# An antibody Fv at the cysteine loop of a UPF0033 protein

A cysteine, in a loop just ahead of a helix, was the landmark of this site. Charged residues preceded it, and the helix beyond offered a largely hydrophobic face. The target was a UPF0033 domain-containing protein from Acetobacteraceae, and the binder was an antibody Fv.

Target sequence: MNDALMPEQHNGTSATALDITAEKCPMTFVRTRLALDVLAPGGLLAVRLMGEEPHRNVSRSARALGHSIVADTPQPDGSVVLTIRKKEASPTPA

Starting Fv: VH: EVQLVQSGAEVKKPGSSVKVSCKASGGNFRNNAFSWVRQAPGQGLEWMGAIIPIWGSTNYAQKFQGRVTITADESTSTAYMELSSLRSEDTAVYYCARLRLLYPLELYWGQGTLVTVSS VL: NFMLTQPHSVSESPGKTVTISCTRSSGSISNYYVQWYQQRPGSAPTTVIYENTKRPSGVPDRFSGSIDSSSNSASLTISGLKTEDEADYYCQSSEDFEPYMVFGGGTKLTVL

Here is the predicted structure of the unmutated complex.
Amino acid sequence: MNDALMPEQHNGTSATALDITAEKCPMTFVRTRLALDVLAPGGLLAVRLMGEEPHRNVSRSARALGHSIVADTPQPDGSVVLTIRKKEASPTPA
Amino acid sequence: EVQLVQSGAEVKKPGSSVKVSCKASGGNFRNNAFSWVRQAPGQGLEWMGAIIPIWGSTNYAQKFQGRVTITADESTSTAYMELSSLRSEDTAVYYCARLRLLYPLELYWGQGTLVTVSS
Amino acid sequence: NFMLTQPHSVSESPGKTVTISCTRSSGSISNYYVQWYQQRPGSAPTTVIYENTKRPSGVPDRFSGSIDSSSNSASLTISGLKTEDEADYYCQSSEDFEPYMVFGGGTKLTVL
């Protein structure tokens, strides 16, 4: 299987991308949460956002939901890429 | 087409409670936010709180914290707002309003429910 | 918490243009969506502008919304005023989460 040709979410080292730089609050949170809801446990969501208020709100909300912020990377254009790891689910029996 | 139909007008005594219903039709009930907004006679719009059924979350304005309870029943597509310890200043028209969590972010209003609190 | 401040009343003649302002007290207005509602006497509010500038189906294009970041304000502009535009107008915005709504105090528009 050639994962380079798949536009879908994948576990492992790749992250699902979400660009909300054109969004306003509260939609910055709403879109981020909806993306996290469908993500596999332990999966990564890379959220590109603009502005201090969306940055603070999305970071705080992700942590309040039990997820972790694994990277917070400023971009040359003034946006930030916030990488969020979705919390793990209970272990699946073998 | 979205429709919100609220329960009828009520007359209540001070110290009692009122529970207003808001039945939604059209669209997916779970994927909406349901807000409650009141308007006292001659006054502006005042947000009371909201529920988002898909997330099971509620939020209340600080002014009403401890007196308001907002719930939803997915099986009947109905949101509820209950306000306790009523006072005469709670006399108002109570509106429910529905906003989808996905675009378009157009708010749809119920017809309003007059609650009169008099001794 | 923040406030949205509107003028208490505005009036203008039929056929003219009116602008109703809505100033946000804290947080940059450019980071939040602004809605506008029309309320005729005895009626529920109806949406005339959502997402800063968009009109619902059935709202005439003489209603427009705009944002001014430098004054931290939103505006509703109604051109070609008609007598049926006489109503109360409310702006609305949020801070963190969509169901958390703050309304402006309302503006009574009189069309003379």

All structures and outcomes here were computed predictions, and none was tested by experiment. Binder residues are marked VH or VL and numbered sequentially along each chain, without an antibody numbering scheme. Each round mutated the best design so far, called the parent, and was compared with it.

At the start, VH W55 in CDR-H2 lay on the target helix, while CDR-H3 reached target E23, M27 and L34. CDR-L1 ran along the loop, where VL N31 and Y33 formed backbone hydrogen bonds with the cysteine, target C25. CDR-L3 met target P26, F29 and N57.

## CDR-L3, CDR-H3 and the charged side of the loop

What VL F97→Q produced in round 1 was essentially unaltered predicted binding. The phenylalanine had rested against target F29. Glutamine kept that contact and added hydrogen bonds to target N57 and S61, which perhaps only repaid the cost of taking polar groups out of water. The mutation was not kept.

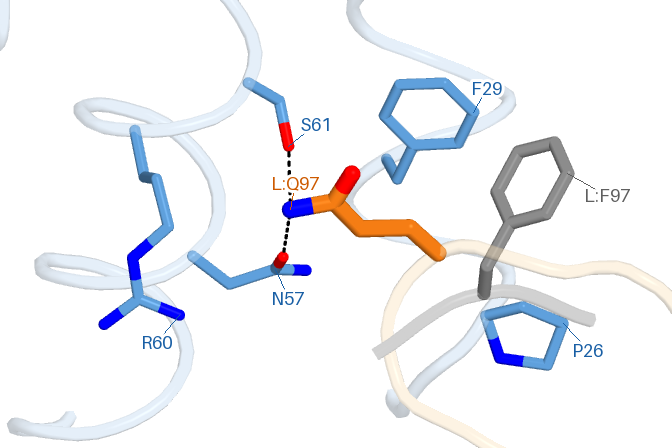
VL F97→Q near target F29, N57 and S61, with the old side chain gray, the new one orange and target residues blue. The close-ups each come from a single predicted structure, whose polar contacts are dashed; some don't hold up in repeat predictions, and the text doesn't count them.

Round 2 combined VH S57→T/Y103→R with VL N52→D, and as far as predicted binding went, the set was neutral. VH R103 replaced the tyrosine's hydrogen bond to target E23, and its packing against E23 and M27, with a salt bridge to E23. In CDR-L2, VL D52 turned a glancing contact with target K24 into a salt bridge, and VL Y33 gained a hydrogen bond to that lysine's backbone. VH position 57 made no lasting contact in either form. The parent stayed.

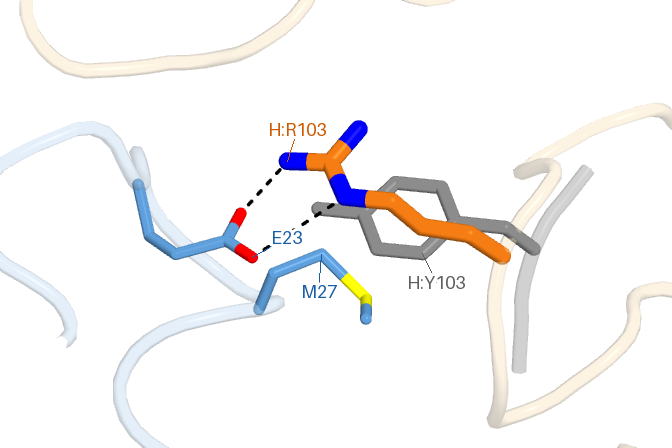
VH Y103→R beside target E23 and M27.

According to the structural model, VH L105→Y in round 3 left binding about the same. The leucine had touched target M27, and the larger ring covered P26 as well. VH L101, VL F97 and VL E98 picked up packing against target V30, N57 and F29 respectively, but VH Y103 lost its contact with M27, which may have offset the gains. The mutation was set aside.

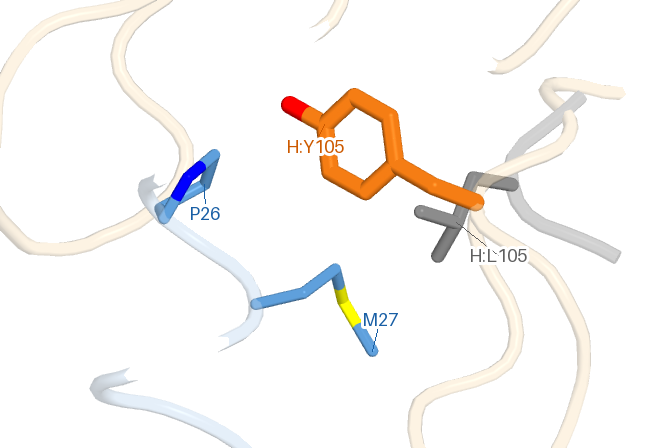
VH L105→Y beside target P26 and M27.

In round 4, VH Y103→R with VL N52→D produced little change in modelled binding. The salt bridges to target E23 and K24 formed again, and VH L101 met target V30. Exposed charge pairs often yield little net energy, and these may simply have balanced the lost tyrosine contacts. The match with round 2 suggested that VH S57→T had mattered little. The parent was retained.

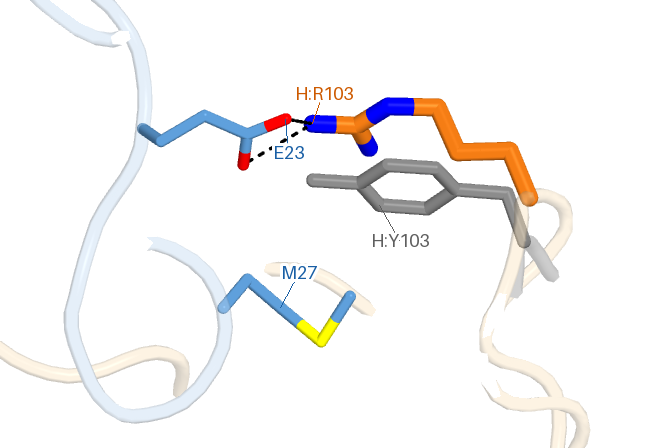
VH Y103→R with target E23 and M27.

## CDR-L1 and CDR-L3 around the cysteine

Round 5 made VL G27→K/S30→E/Y32→N, which was detrimental as far as predicted binding went. VL Y32 had packed against target C25 and E53 and hydrogen-bonded to E53, whereas asparagine only grazed K24 and C25. VL N31 also lost its hydrogen bond to target E53, and VL K27 found no steady partner. VL E30 kept the backbone bond to target K24, and VL F97 gained contacts with target N57 and R60. Loss of the ring was a plausible cause, though it was not isolated. The set was dropped.

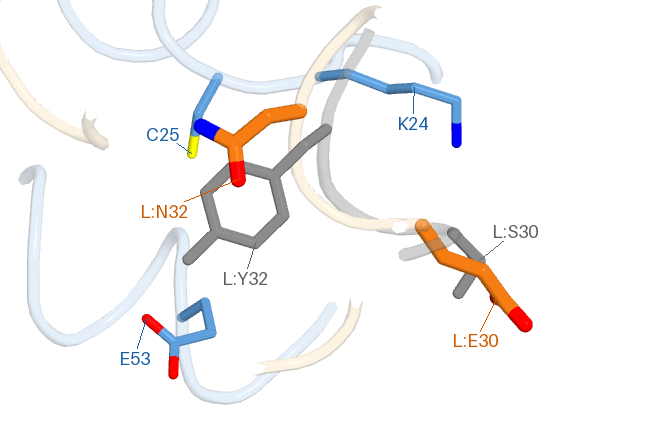
VL S30→E/Y32→N near target K24, C25 and E53.

In the model, VL S30→G/S94→N left binding largely unaffected in round 6. Glycine preserved the hydrogen bond to target K24, as a backbone interaction allows, and asparagine sat against target P26 as serine had. A new salt bridge between VL D96 and target R56 brought no evident benefit, and neither mutation was kept.

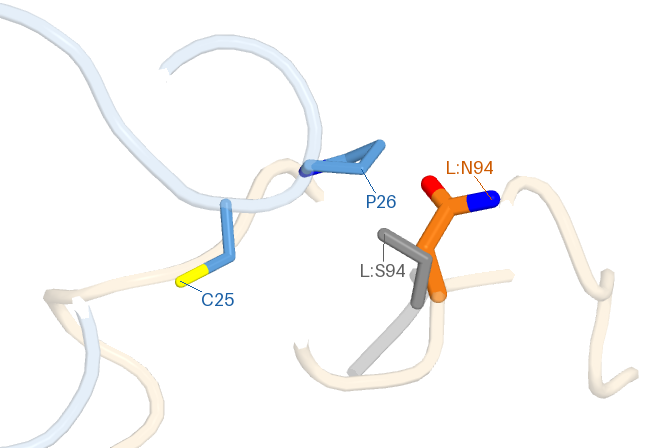
VL S94→N beside target C25 and P26.

What VL E95→I gave in round 7 was much the same computed binding. Glutamate had only brushed target C25, and isoleucine did no more than brush C25 and P26. The position seemed too peripheral for a hydrophobic side chain to bury much surface, and the parent stood.

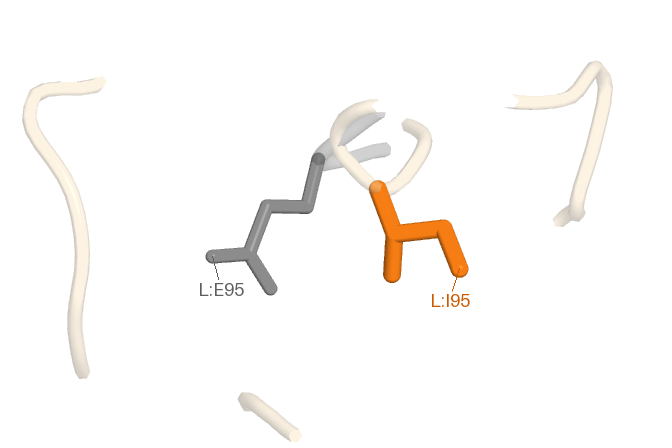
VL E95→I, with no target residue close enough to be drawn.

## The helix face and the light-chain aromatics

Round 8 tested VH W55→A, which was severely detrimental to predicted binding. The tryptophan had spanned target F29, V30, R33 and L34 while hydrogen-bonding to D37. With alanine, the Fv could not be placed reliably on the target. The likely reason was that a methyl group supplies neither the broad surface of an indole nor its NH donor. Tryptophan stayed.

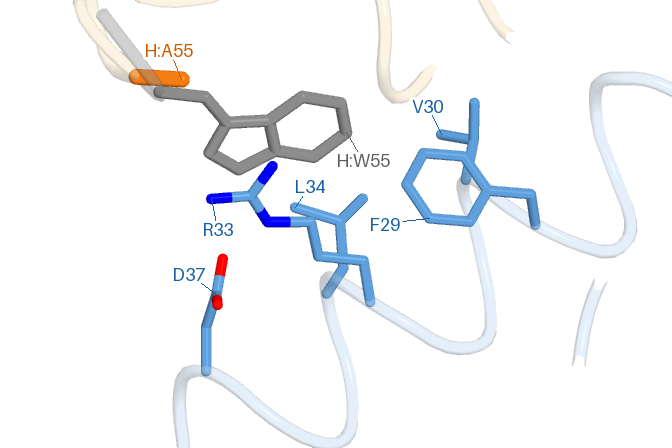
VH W55→A laid onto the parent's pose, with target F29, V30, R33, L34 and D37.

According to the model, VL S30→G/Y32→P/D96→Y in round 9 greatly decreased binding. No dependable complex emerged, so new contacts could not be read. The glycine had been tolerated in round 6, which pointed toward the other mutations. Proline removed the ring beside target C25 and might have distorted CDR-L1, while the new tyrosine might have crowded target N57. All were discarded.

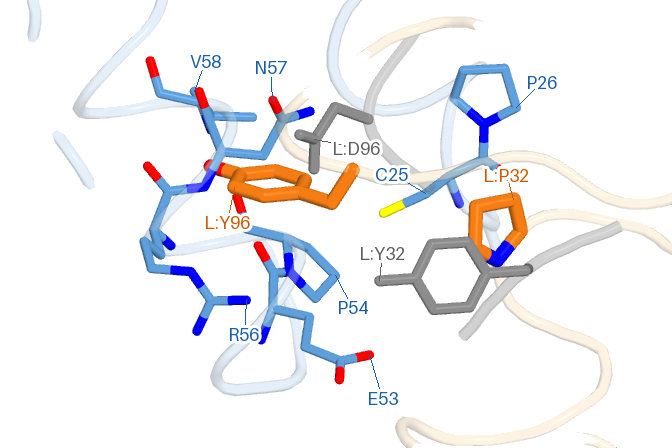
VL Y32→P/D96→Y laid onto the parent's pose, near target C25, E53, R56 and N57.

VL F97→Y, in round 10, produced nearly unaltered predicted binding. The ring's contact moved from target F29 to N57. Together with round 1, this suggested a position that accepted quite different side chains. The parent was unchanged.

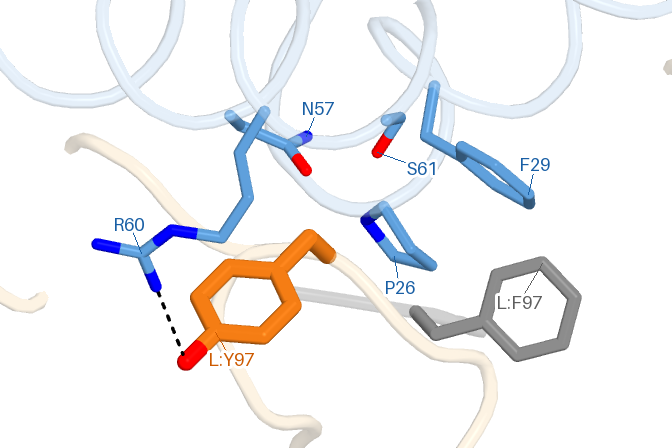
VL F97→Y among target F29, N57, R60 and S61.

Round 11 paired VH W55→Q with VL Y32→E, and for modelled binding the pair was highly detrimental. The binding geometry became uncertain. Glutamine can donate a hydrogen bond but probably could not cover the helix as tryptophan had, and glutamate would have put a negative charge near target E53. Their effects could not be separated, and both were rejected.

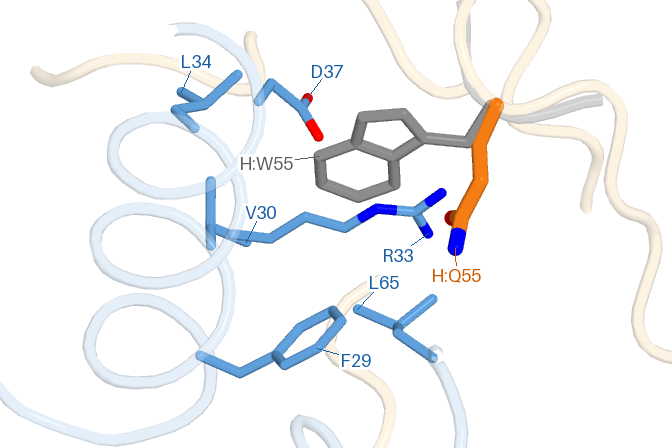
VH W55→Q superposed on the parent's pose, facing target F29, V30, R33, L34 and D37.

By the model's account, VL Y32→D alone sharply decreased binding in round 12. No trustworthy pose remained, and this time the loss belonged to one position. Aspartate presumably gave up the ring's packing against target C25 and E53, and replaced a hydrogen-bond donor with a charge that E53 would repel. Tyrosine was retained.

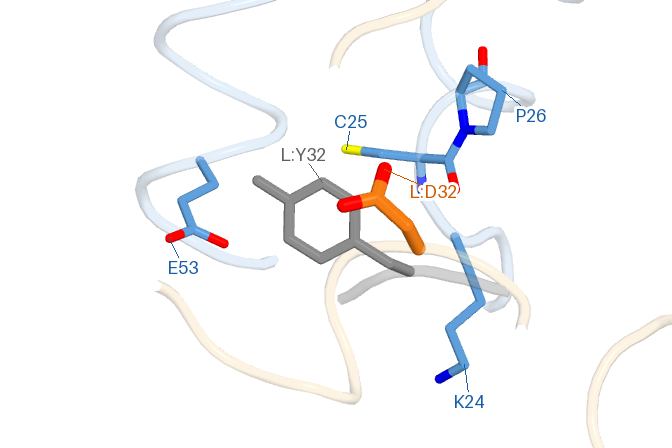
VL Y32→D laid onto the parent's pose, with target K24, C25, P26 and E53.

What VH W55→E with VL Y32→L/E95→A produced in round 13 was far weaker predicted binding. The complex could not be modelled with confidence. VH E55 would have faced target D37 with a like charge, and VL L32 could not hydrogen-bond to target E53. Since VL position 95 had tolerated a change in round 7, the lost aromatics were the likelier causes. Nothing was carried forward.

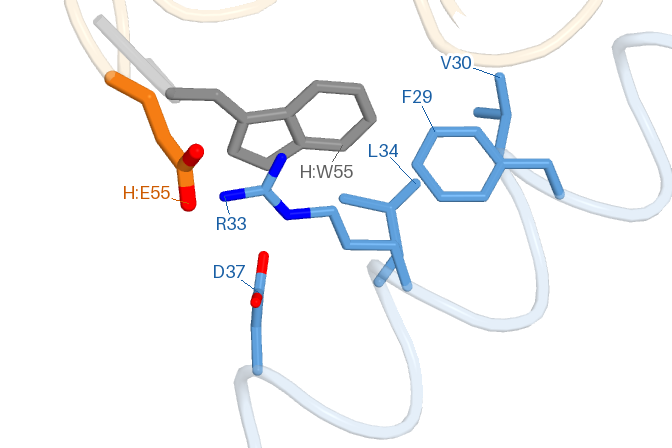
VH W55→E superposed on the parent's pose, with target F29, V30, R33, L34 and D37.

## CDR-H3 and the neighbouring light-chain loops

Round 14 joined VH Y103→R to VL D96→S, and as far as predicted binding went, the pair was beneficial. Arginine again traded the tyrosine's contacts for a salt bridge to target E23. Serine stayed against target N57, and VL N31 gained packing against target P54. The arginine had brought no net gain in rounds 2 and 4, so removing a negative charge in the region of target E53 may have helped, but serine was never tested alone. This variant became the parent.

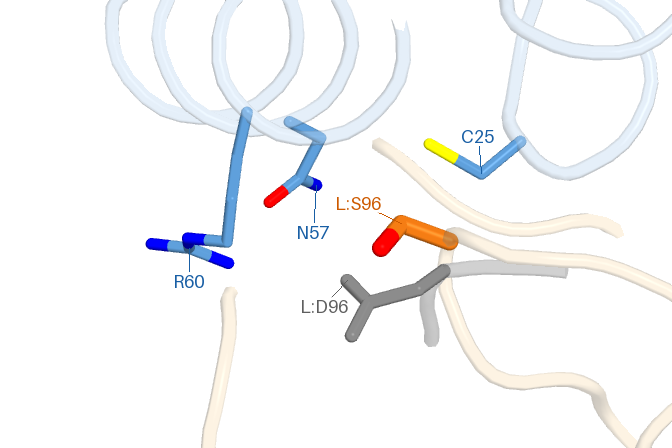
VL D96→S near target C25, N57 and R60.

According to the structural model, VH L102→D with VL N52→D/F97→Q increased binding in round 15. VL D52 formed its salt bridge with target K24, VH L101 met target V30, and VH R103 reached target M27, although it also approached the like charge of target R31. VH D102 gave up the leucine's contact with target L34. VL F97 had rested on target S61 in this parent, and glutamine only skimmed that area. CDR-L1 lost its hydrogen bonds from VL S28 and Y32 to target E53, along with the P54 contact. These mixed changes did not readily explain the gain. All three mutations passed into the new parent.

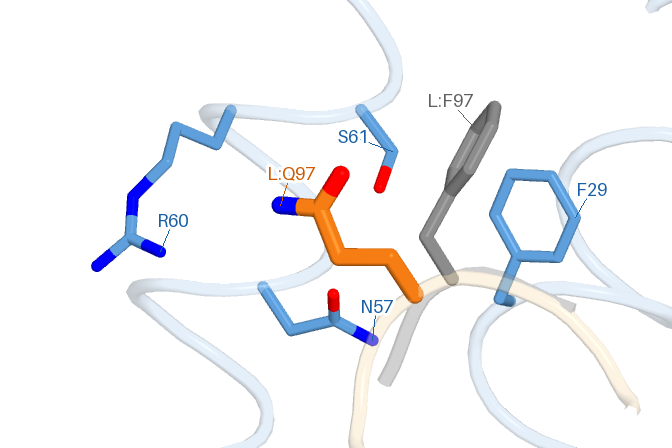
VL F97→Q among target F29, N57, R60 and S61.

What VH L105→Y produced in round 16 was tighter predicted binding. As in round 3, tyrosine covered target P26 as well as M27. VL Y33 gained packing against target E23 and VL D52 against target K24, though VL E51 came close to the like-charged E23. VH R103 lost its salt bridge and its M27 contact but escaped target R31. A previously neutral mutation thus depended on its surroundings, perhaps because there was no longer a VH Y103 to displace from M27. It was kept.

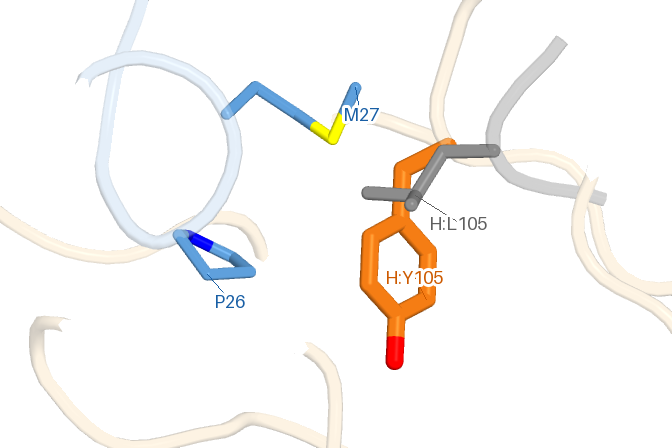
VH L105→Y against target P26 and M27.

Round 17 combined VH Y105→L with VL Y32→R/S94→D, a set that was detrimental to computed binding. Leucine gave up target P26, undoing the previous mutation. VL R32 stayed against target C25 and formed a salt bridge to E53, VL D94 still touched target P26, and VH R103 gained a backbone hydrogen bond with target R31. However, VL N31 lost its backbone bond to target C25 and its packing against E53, and VH W55 lost target F29. The new polar contacts apparently did not compensate, though no single mutation could be blamed. The parent stood.

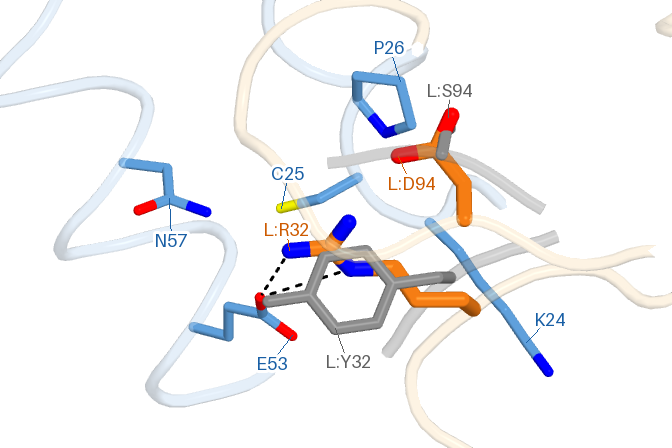
VL Y32→R/S94→D near target K24, C25, P26, E53 and N57.

## The whole interface

The best design was that of round 16, carrying VH L102→D/Y103→R/L105→Y and VL N52→D/D96→S/F97→Q. It was predicted to bind far better than the starting Fv, and its interface was modelled with confidence.

Final Fv: VH: EVQLVQSGAEVKKPGSSVKVSCKASGGNFRNNAFSWVRQAPGQGLEWMGAIIPIWGSTNYAQKFQGRVTITADESTSTAYMELSSLRSEDTAVYYCARLRLDRPYELYWGQGTLVTVSS VL: NFMLTQPHSVSESPGKTVTISCTRSSGSISNYYVQWYQQRPGSAPTTVIYEDTKRPSGVPDRFSGSIDSSSNSASLTISGLKTEDEADYYCQSSESQEPYMVFGGGTKLTVL

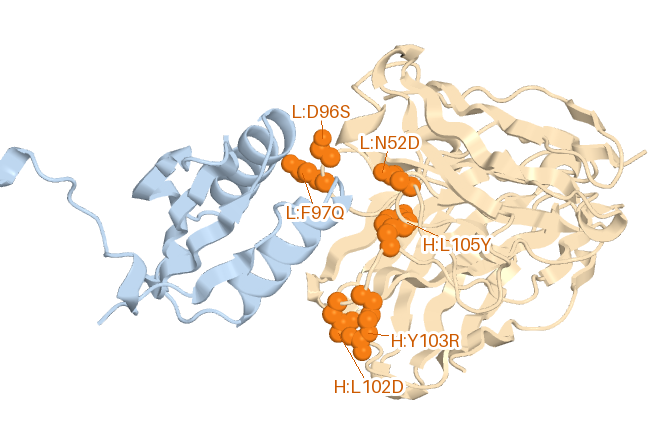
The final complex, with the target pale blue, the binder pale orange and side chains that differ from the start as orange spheres.

The predictions favored a binder built on aromatic anchors: tryptophan at VH 55, lying across the target helix and bonding to D37, and tyrosine at VL 32 against target C25. CDR-L1 also held the target loop through backbone hydrogen bonds from VL S30, N31 and Y33, although the last two were never mutated. Tyrosine at VH 105, over target P26 and M27, was preferred once the other retained mutations were present.

Around that core, the favored combination placed aspartate at VL 52 opposite target K24 and uncharged polar residues in CDR-L3. In the final model, VL S96 hydrogen-bonded to target E53 and N57, and VL Q97 to target S61. These residues gave gains only in combinations, as did VH D102 and R103, which ended without steady target contacts.

The predictions argued against shrinking VH W55, placing an acid at VL 32 near target E53, or loosening the backbone pairing at target C25. An added salt bridge or hydrogen bond was, by itself, a poor guide to tighter predicted binding.